Mutational analysis of a minibinder against isoquinoline 1-oxidoreductase subunit beta

The target was bacterial isoquinoline 1-oxidoreductase subunit beta.

Target sequence: MPVGYWRSVGHSHNAFFLESFIDELAHAAQQDPVAYRLALLAGSPRHAAVLQLAAAQSGWGRPLPAGRARGVALHESFGSIVAQVAEVSLAAGGVPRVHRVVCAIDCGTVVNPGIVRQQMEGGIVFGLSAALHGGIDIVAGVVQQKNFPGQPLLTLAESPRIETHLVASEHPPGGVGEPGTPPIAPAVANALFVLTGVRRRGLPLRG

Starting minibinder: QKFHLFFKFRKAFIKAYKKGDKDDMRYYMNKFLEGLKELSEDKEDFEELLKAFEEAAKKTDDIKEYMLLFFEFFYDFFMDN

Predicted structure:
């Protein structure tokens, strides 16, 4: 029986804890992280479909260039189910670089797919900026977003290529935009574990 | 600081999980779930859920089924509908 009260607590921290824990369990069991999650989702075909789409579209399991790794996360929030695969590397000094994010979403019935993709990109960029930089605020009078909605906190060099794939769905419409935020930090952290063998235990992921 | 507490219990749980040490797995899971209860604004509802989980978990010696029960009981805690 689900605990409805807990669903109102902060999604990004809950997602980070849960998805990094599942990833660690999968690795401890010497199982593929996507396969491990799919076994847990045997009774949840809607979630499984979203995860399978993100895995397929990202090329999960296929070789990557040396020094790159993928990580996966899945989270449901605002009535939408989102899976993300992040492709990462480490730059000099151990600085994470995110090259690509493949996002799959089941947000129910879709009227305008272009708007859904735009909103999801915004949510992913916001979550990634928070995960890498700790939610940069106004420091010394410098505003990170200069009155232009949707302007990312990331530099151009830090920005990944983002793809969003929509699951065909007849379910009632769910949120878009904000559901893109919770899974990105754990997806990146899980990828960094593959690169380093060291599990990231907190946010931000810098250092 | 609560974040550190969760990862400390998780680290111990993973060590027991790798060994197949069912008694330690249950011990550290219970400590972890007590930590989750401390984050709850409705501790009575969480305690009821925890007791239901423990009763179900007593009926299995299979580590895989134990983990399935944990996720069945607490998965929606991390997934917002």
């Amino acid at each position: 029986m689900p605990v409805g009260y807990w669903r109102s607590v902060g999604h990004s921290h809950n997602a980070f804890f849960l998805e990094s824990f599942i990833d660690e369990l999968a690795h401890a069991a010497q199982q593929d992280p996507v396969a491990y999650r799919l076994a847990l989702l045997a009774g949840s075909p809607r979630h499984a479909a979203v995860l399978q789409l993100a895995a397929a579209q990202s090329g999960w399991g296929r070789p990557l260039p040396a020094g790159r790794a993928r990580g996966v996360a899945l989270h449901e929030s605002f009535g939408s189910i989102v899976a993300q695969v992040a492709e990462v590397s480490l730059a000099a000094g151990g600085v994470p670089r995110v090259h690509r994010v493949v996002c799959a979403i089941d947000c129910g019935t879709v009227v305008n797919p272009g708007i859904v993709r735009q909103q999801m990109e915004g949510g992913i960029v916001f979550g990634l900026s928070a995960a890498l930089h700790g939610g940069i605020d106004i420091v010394a009078g410098v505003v990170q977003q200069k009155n232009f909605p949707g302007q990312p906190l990331l530099t151009l060099a830090e920005s990944p290529r983002i793809e969003t794939h929509l699951v065909a769905s007849e379910h009632p419409p769910g949120g878009v935009g904000e559901p893109g935020t919770p899974p990105i930090a754990p997806a990146v952290a899980n990828a960094l574990f593959v690169l380093t063998g060291v599990r990231r235990r907190g946010l931000p992921l810098r250092g | 600081q609560k974040f550190h507490l969760f990862f400390k219990f998780r680290k111990a749980f993973i060590k027991a999980y790798k060994k197949g040490d069912k008694d330690d797995m249950r011990y550290y899971m219970n400590k972890f779930l007590e930590g989750l209860k401390e984050l709850s604004e409705d501790k009575e509802d969480f305690e009821e859920l925890l007791k239901a989980f423990e009763e179900a978990a007593k009926k299995t010696d299979d580590i895989k089924e134990y983990m399935l029960l944990f996720f069945e009981f607490f998965y929606d805690f991390f997934m917002d509908n």

All structures and outcomes were computational predictions, and none was confirmed by experiment.

The first mutant carried E41F in a binder loop and F70I in helix 4, and it ranked far lower than the starting design. Neither original residue had a steady target contact, and the mutant could not be placed reliably, so the contacts left the drop unexplained. The starting design remained the incumbent.

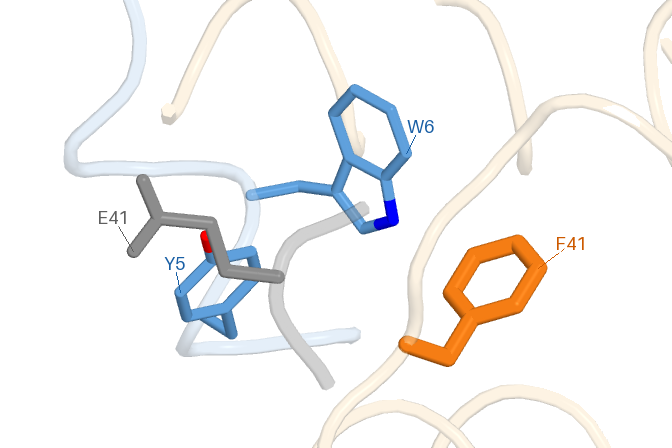
E41F is overlaid on the earlier pose near target Y5 and W6, with the old side chain gray, the new one orange and target residues blue. These views use one predicted model apiece and draw its polar contacts as dashes; the text counts only contacts that most of the models share.

The calculation favored F6L with F71A. In helix 1, binder L6 kept the contact with target F17 and added target W6. In helix 4, F71 had rested on target L18 and I22, whereas A71 met target Y36 and L40 in a shifted pose. Binder R10 gained a hydrogen bond to the backbone of target F17, and binder K11 reached target R201, while binder F13 and Y17 lost some packing. Smaller side chains may have let the helices settle differently, although neither mutation was tested alone. This mutant became the incumbent.

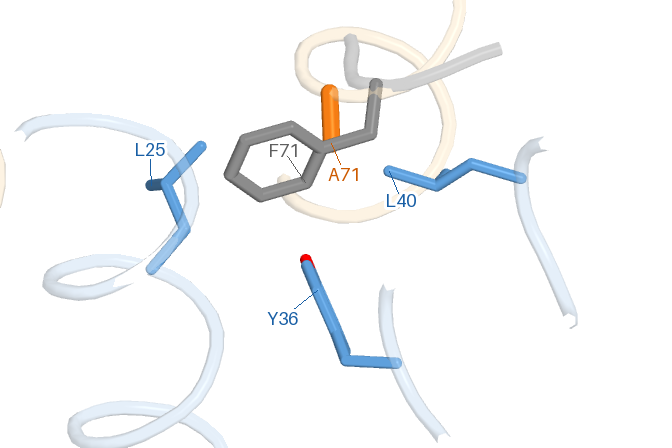
F71A is shown with target L25, Y36 and L40, the old binder overlaid on the new pose.

I14R with L39Q ranked far lower than the new incumbent. Binder I14, in helix 1, had lain against target F21, E24, L25 and A28, and L39, in helix 2, against target W6. No dependable pose emerged, possibly because polar side chains were costly to bury against these largely nonpolar surfaces.

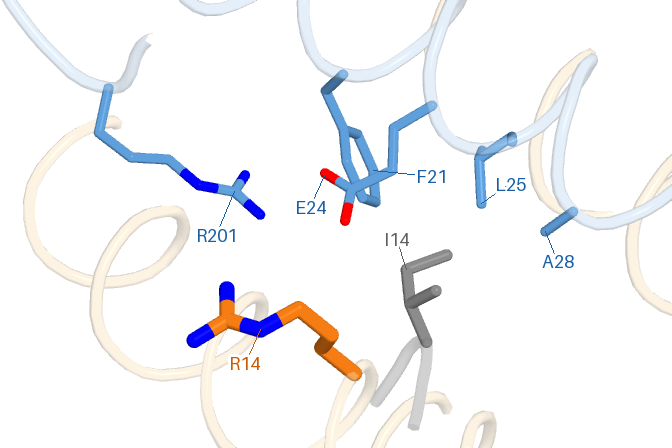
I14R is shown with target F21, E24, L25, A28 and R201.

The pair L36F and F70E was strongly disfavored. Binder L36, in helix 2, had touched target W6, and F70 had covered target F21 and L25 since the pose shifted. A carboxylate would probably suit that hydrophobic patch poorly, but the mutant's placement was uncertain, and extra bulk at position 36 may also have mattered.

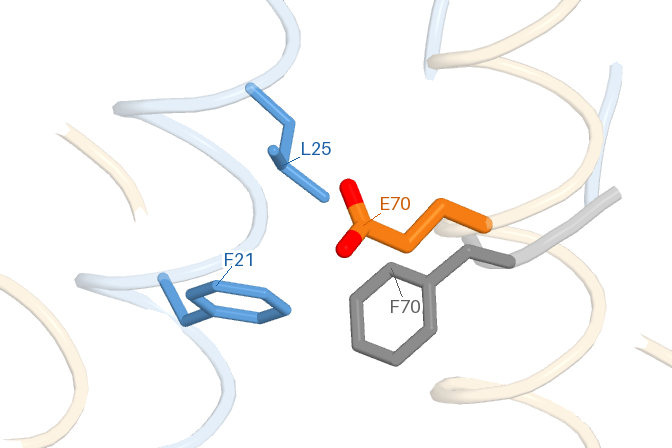
F70E is shown beside target F21 and L25.

Combining F7Y with D45L left the ranking essentially unchanged, and the incumbent stood. In helix 1, binder Y7 preserved the ring's packing against target F17 and R201, though not F16, suggesting that the added hydroxyl offered little. Position 45, in helix 3, had no lasting target contact as either aspartate or leucine.

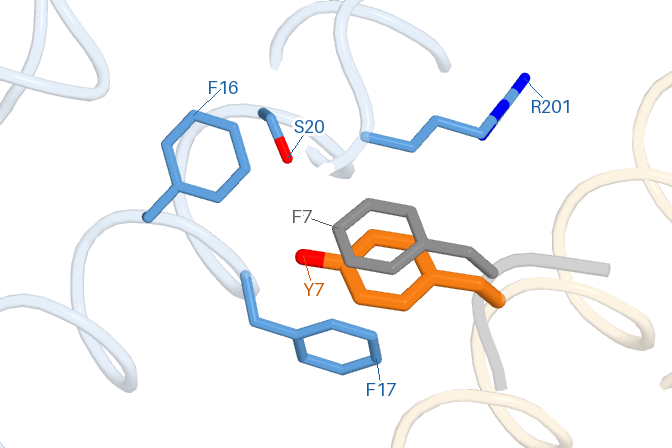
F7Y is shown with target F16, F17, S20 and R201.

A mutant bearing L39M and F77Y ranked about level with the incumbent and was not retained. Binder L39 had leaned on target W6, and F77, in helix 4, had only grazed it. Neither replacement engaged the target steadily, which suggested that these contacts with the tryptophan were dispensable.

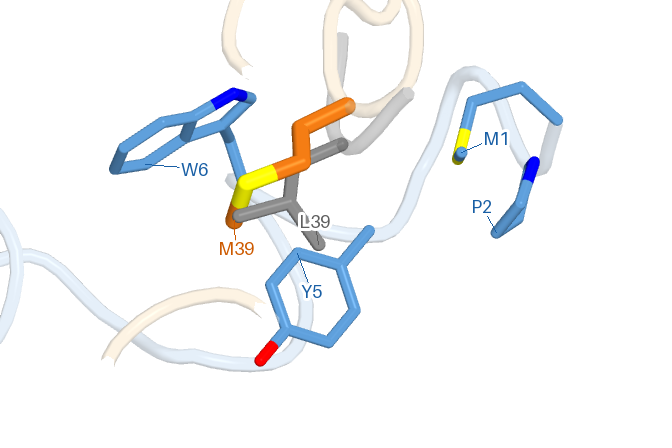
L39M is shown near target M1, P2, Y5 and W6.

The calculation strongly disfavored R10Y with F32L. Binder R10, in helix 1, had formed a salt bridge with target E24 and hydrogen bonds to target S20 and the F17 backbone, while F32, in helix 2, had met target F17 and F21. Tyrosine could not reproduce the charge of arginine, and leucine offered less surface than phenylalanine. Either change might explain why no reliable complex was predicted.

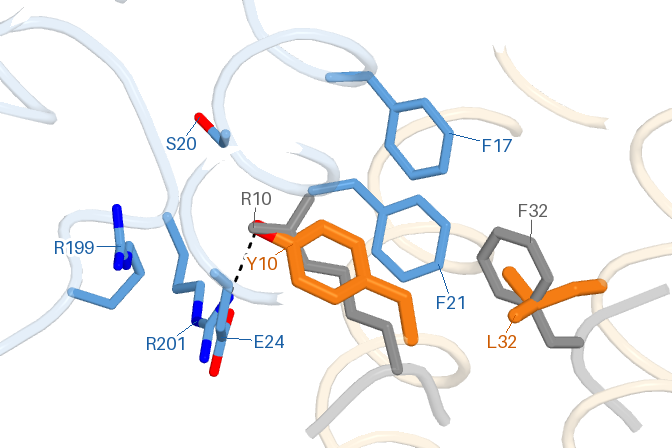
R10Y and F32L are shown with target F17, S20, F21, E24, R199 and R201.

F7Y returned alongside M67L and made no appreciable difference to the ranking, so neither was kept. This time binder Y7 retained the contacts with target F16, F17 and R201. In helix 4, L67 still reached target L25 and A29 but lost A28. Both conservative exchanges appeared to be tolerated.

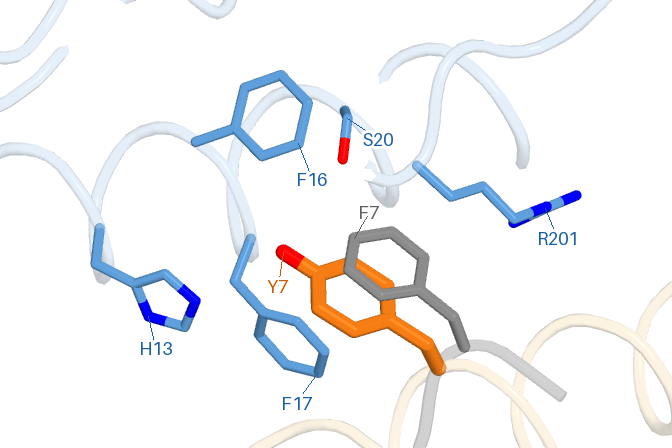
F7Y is shown with target H13, F16, F17, S20 and R201.

With R10F and F78M, the design ranked far lower. In a shifted pose, binder F10 lay against target F21, E24 and L25 without the former salt bridge or hydrogen bonds. In helix 4, F78 had spanned target W6, N14, F17 and L18, whereas M78 reached only L18. Both aromatic replacements of R10 thus accompanied large drops, suggesting that packing could not substitute for its polar bonds, although each came with a second mutation.

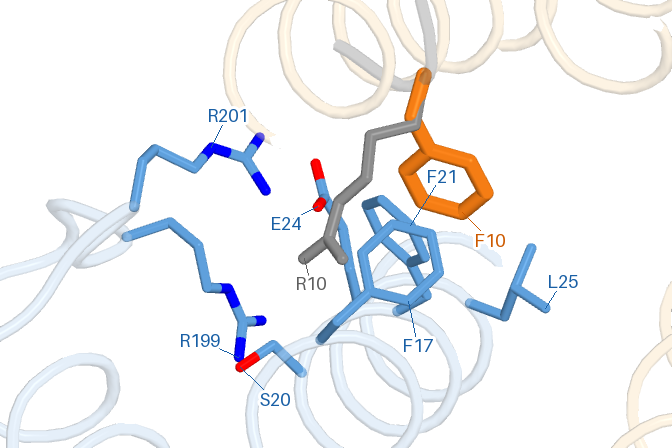
R10F is shown with target F17, S20, F21, E24, L25, R199 and R201.

Q1R with F3M, both in the binder's N-terminal loop, was disfavored by the calculation. Position 1 made no consistent target contact before or after. Binder F3 had spread across target W6, V9, H13 and F17, of which M3 kept only F17. A flexible methionine probably covered this surface less well than a broad ring.

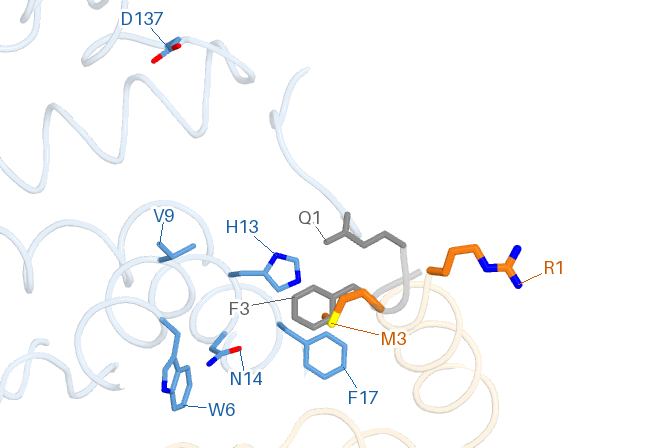
F3M and Q1R are shown with target W6, V9, H13, N14, F17 and D137.

The calculation neither favored nor disfavored K18Y with D45W, leaving the incumbent in place. In helix 1, binder Y18 settled against target A28, which the lysine had only brushed, but binder I14 and M67 lost their contacts with that alanine. The gain and losses may have offset each other. Position 45 again found no steady partner.

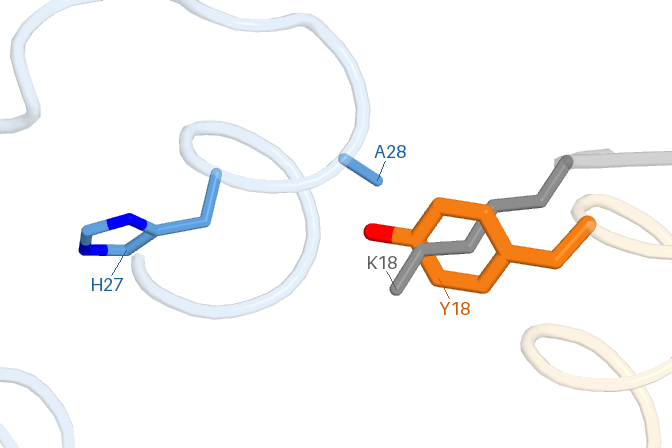
K18Y is shown beside target H27 and A28.

Introducing I14L and N81P lowered the ranking. Binder L14 held on to target F21 and E24 but lost L25 and A28, and binder R10, K11 and F78 also gave up some packing. At the C-terminus, position 81 traded glancing contacts with target S44 and H47 for one with target E76. The different branching of leucine may have fitted less well, or proline may have constrained the chain end.

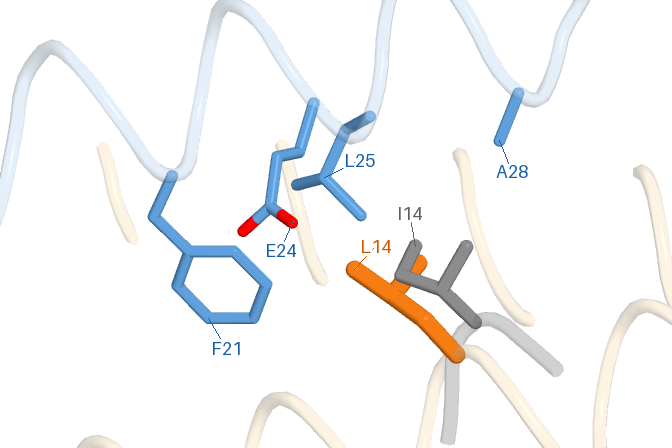
I14L is shown with target F21, E24, L25 and A28.

The mutant with F7N and I14M ranked far higher and became the incumbent. Binder N7 still touched target F17, but exchanged the ring's packing against target F16 and R201 for a hydrogen bond to the R201 backbone. Neither phenylalanine nor tyrosine had made that bond, so a short amide may have suited the site better. Binder M14 kept target F21, E24 and L25, the last of which leucine had missed, and lost only A28. The improvement came despite binder R10 losing its bond to the target F17 backbone and binder M67 loosening its contacts, and it could not be assigned to either mutation alone.

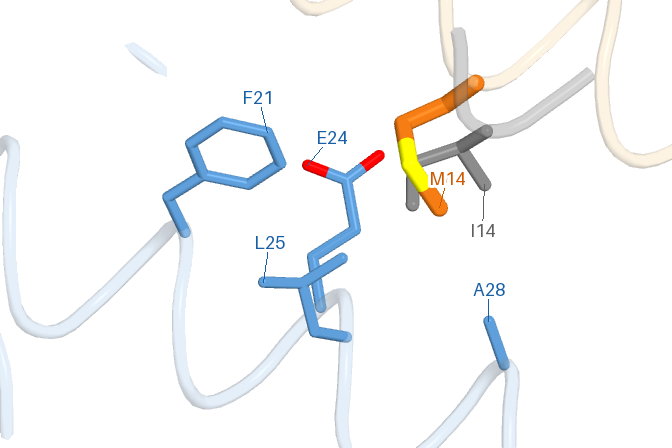
I14M is shown with target F21, E24, L25 and A28.

Against this incumbent, R26E with M67L ranked about the same and was set aside. Binder position 26, in helix 2, had no stable target contact with either charge. Binder L67 pressed against target L25, where methionine had only skimmed L25 and Y36, but this extra packing apparently added little.

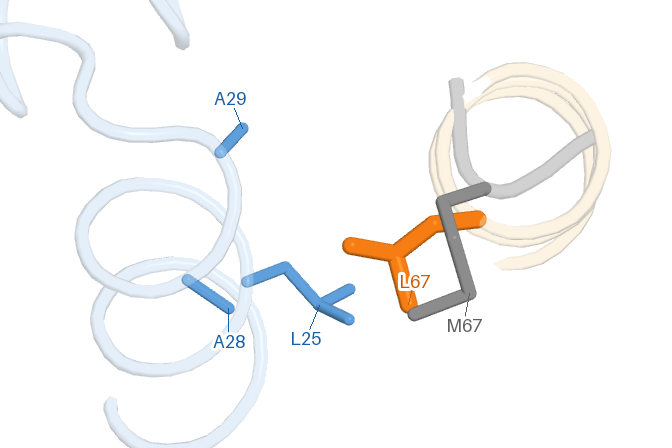
M67L is shown near target L25, A28 and A29.

F3Y combined with K11R ranked lower than the incumbent. Binder Y3 stayed against target H13 and F17 and replaced packing against target N14 with a hydrogen bond. In helix 1, R11 still lay along target R201 but brought the two positive charges close together. Repulsion, or the cost of removing water from the tyrosine hydroxyl, may have outweighed the new bond.

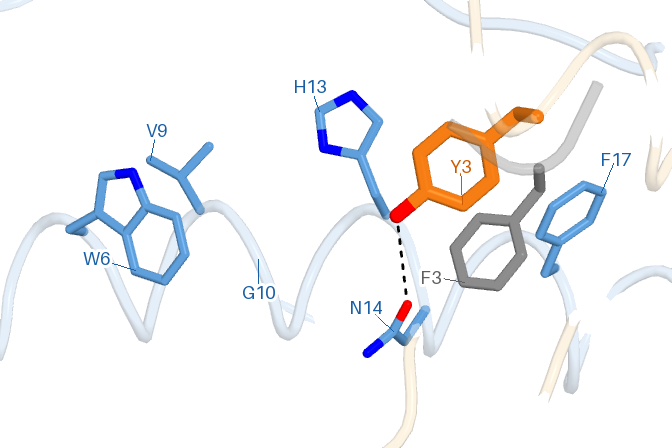
F3Y is shown with target W6, V9, G10, H13, N14 and F17.

The best design overall carried F6L, F7N, I14M and F71A. It ranked far higher than the starting design, and its interface was predicted with confidence.

Final minibinder: QKFHLLNKFRKAFMKAYKKGDKDDMRYYMNKFLEGLKELSEDKEDFEELLKAFEEAAKKTDDIKEYMLLFAEFFYDFFMDN

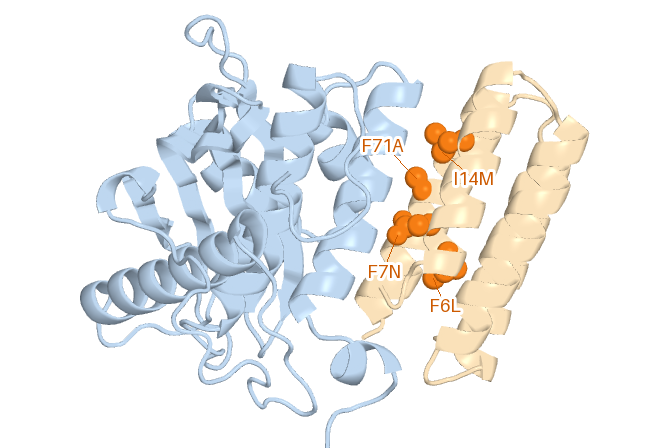
The final complex is shown with the target pale blue, the binder pale orange and the side chains that differ from the start as orange spheres.

The predictions favored a binder that covered the target's hydrophobic helical surface at F17, L18, F21, I22 and L25, using binder F32, F70, F74, Y75 and F78. Binder A71, E72 and M79 extended this cover toward target Y36, L40, L41 and H47, and phenylalanine at position 3 covered target H13, N14 and F17. Along helix 1, the preferred residues were arginine at 10 for target S20 and E24, and asparagine at 7 for the target R201 backbone, together with a flexible, nonpolar methionine at 14. Leucine at 6 and alanine at 71 were jointly preferred to phenylalanines.

With the caveat that all mutations came in pairs, the predictions argued against aromatic residues at binder position 10, charges at 14 or 70, loss of the rings at 3, 32 or 78, and arginine at 11 beside target R201. Changes at binder positions 18, 26, 45, 67 and 77 brought no evident predicted benefit.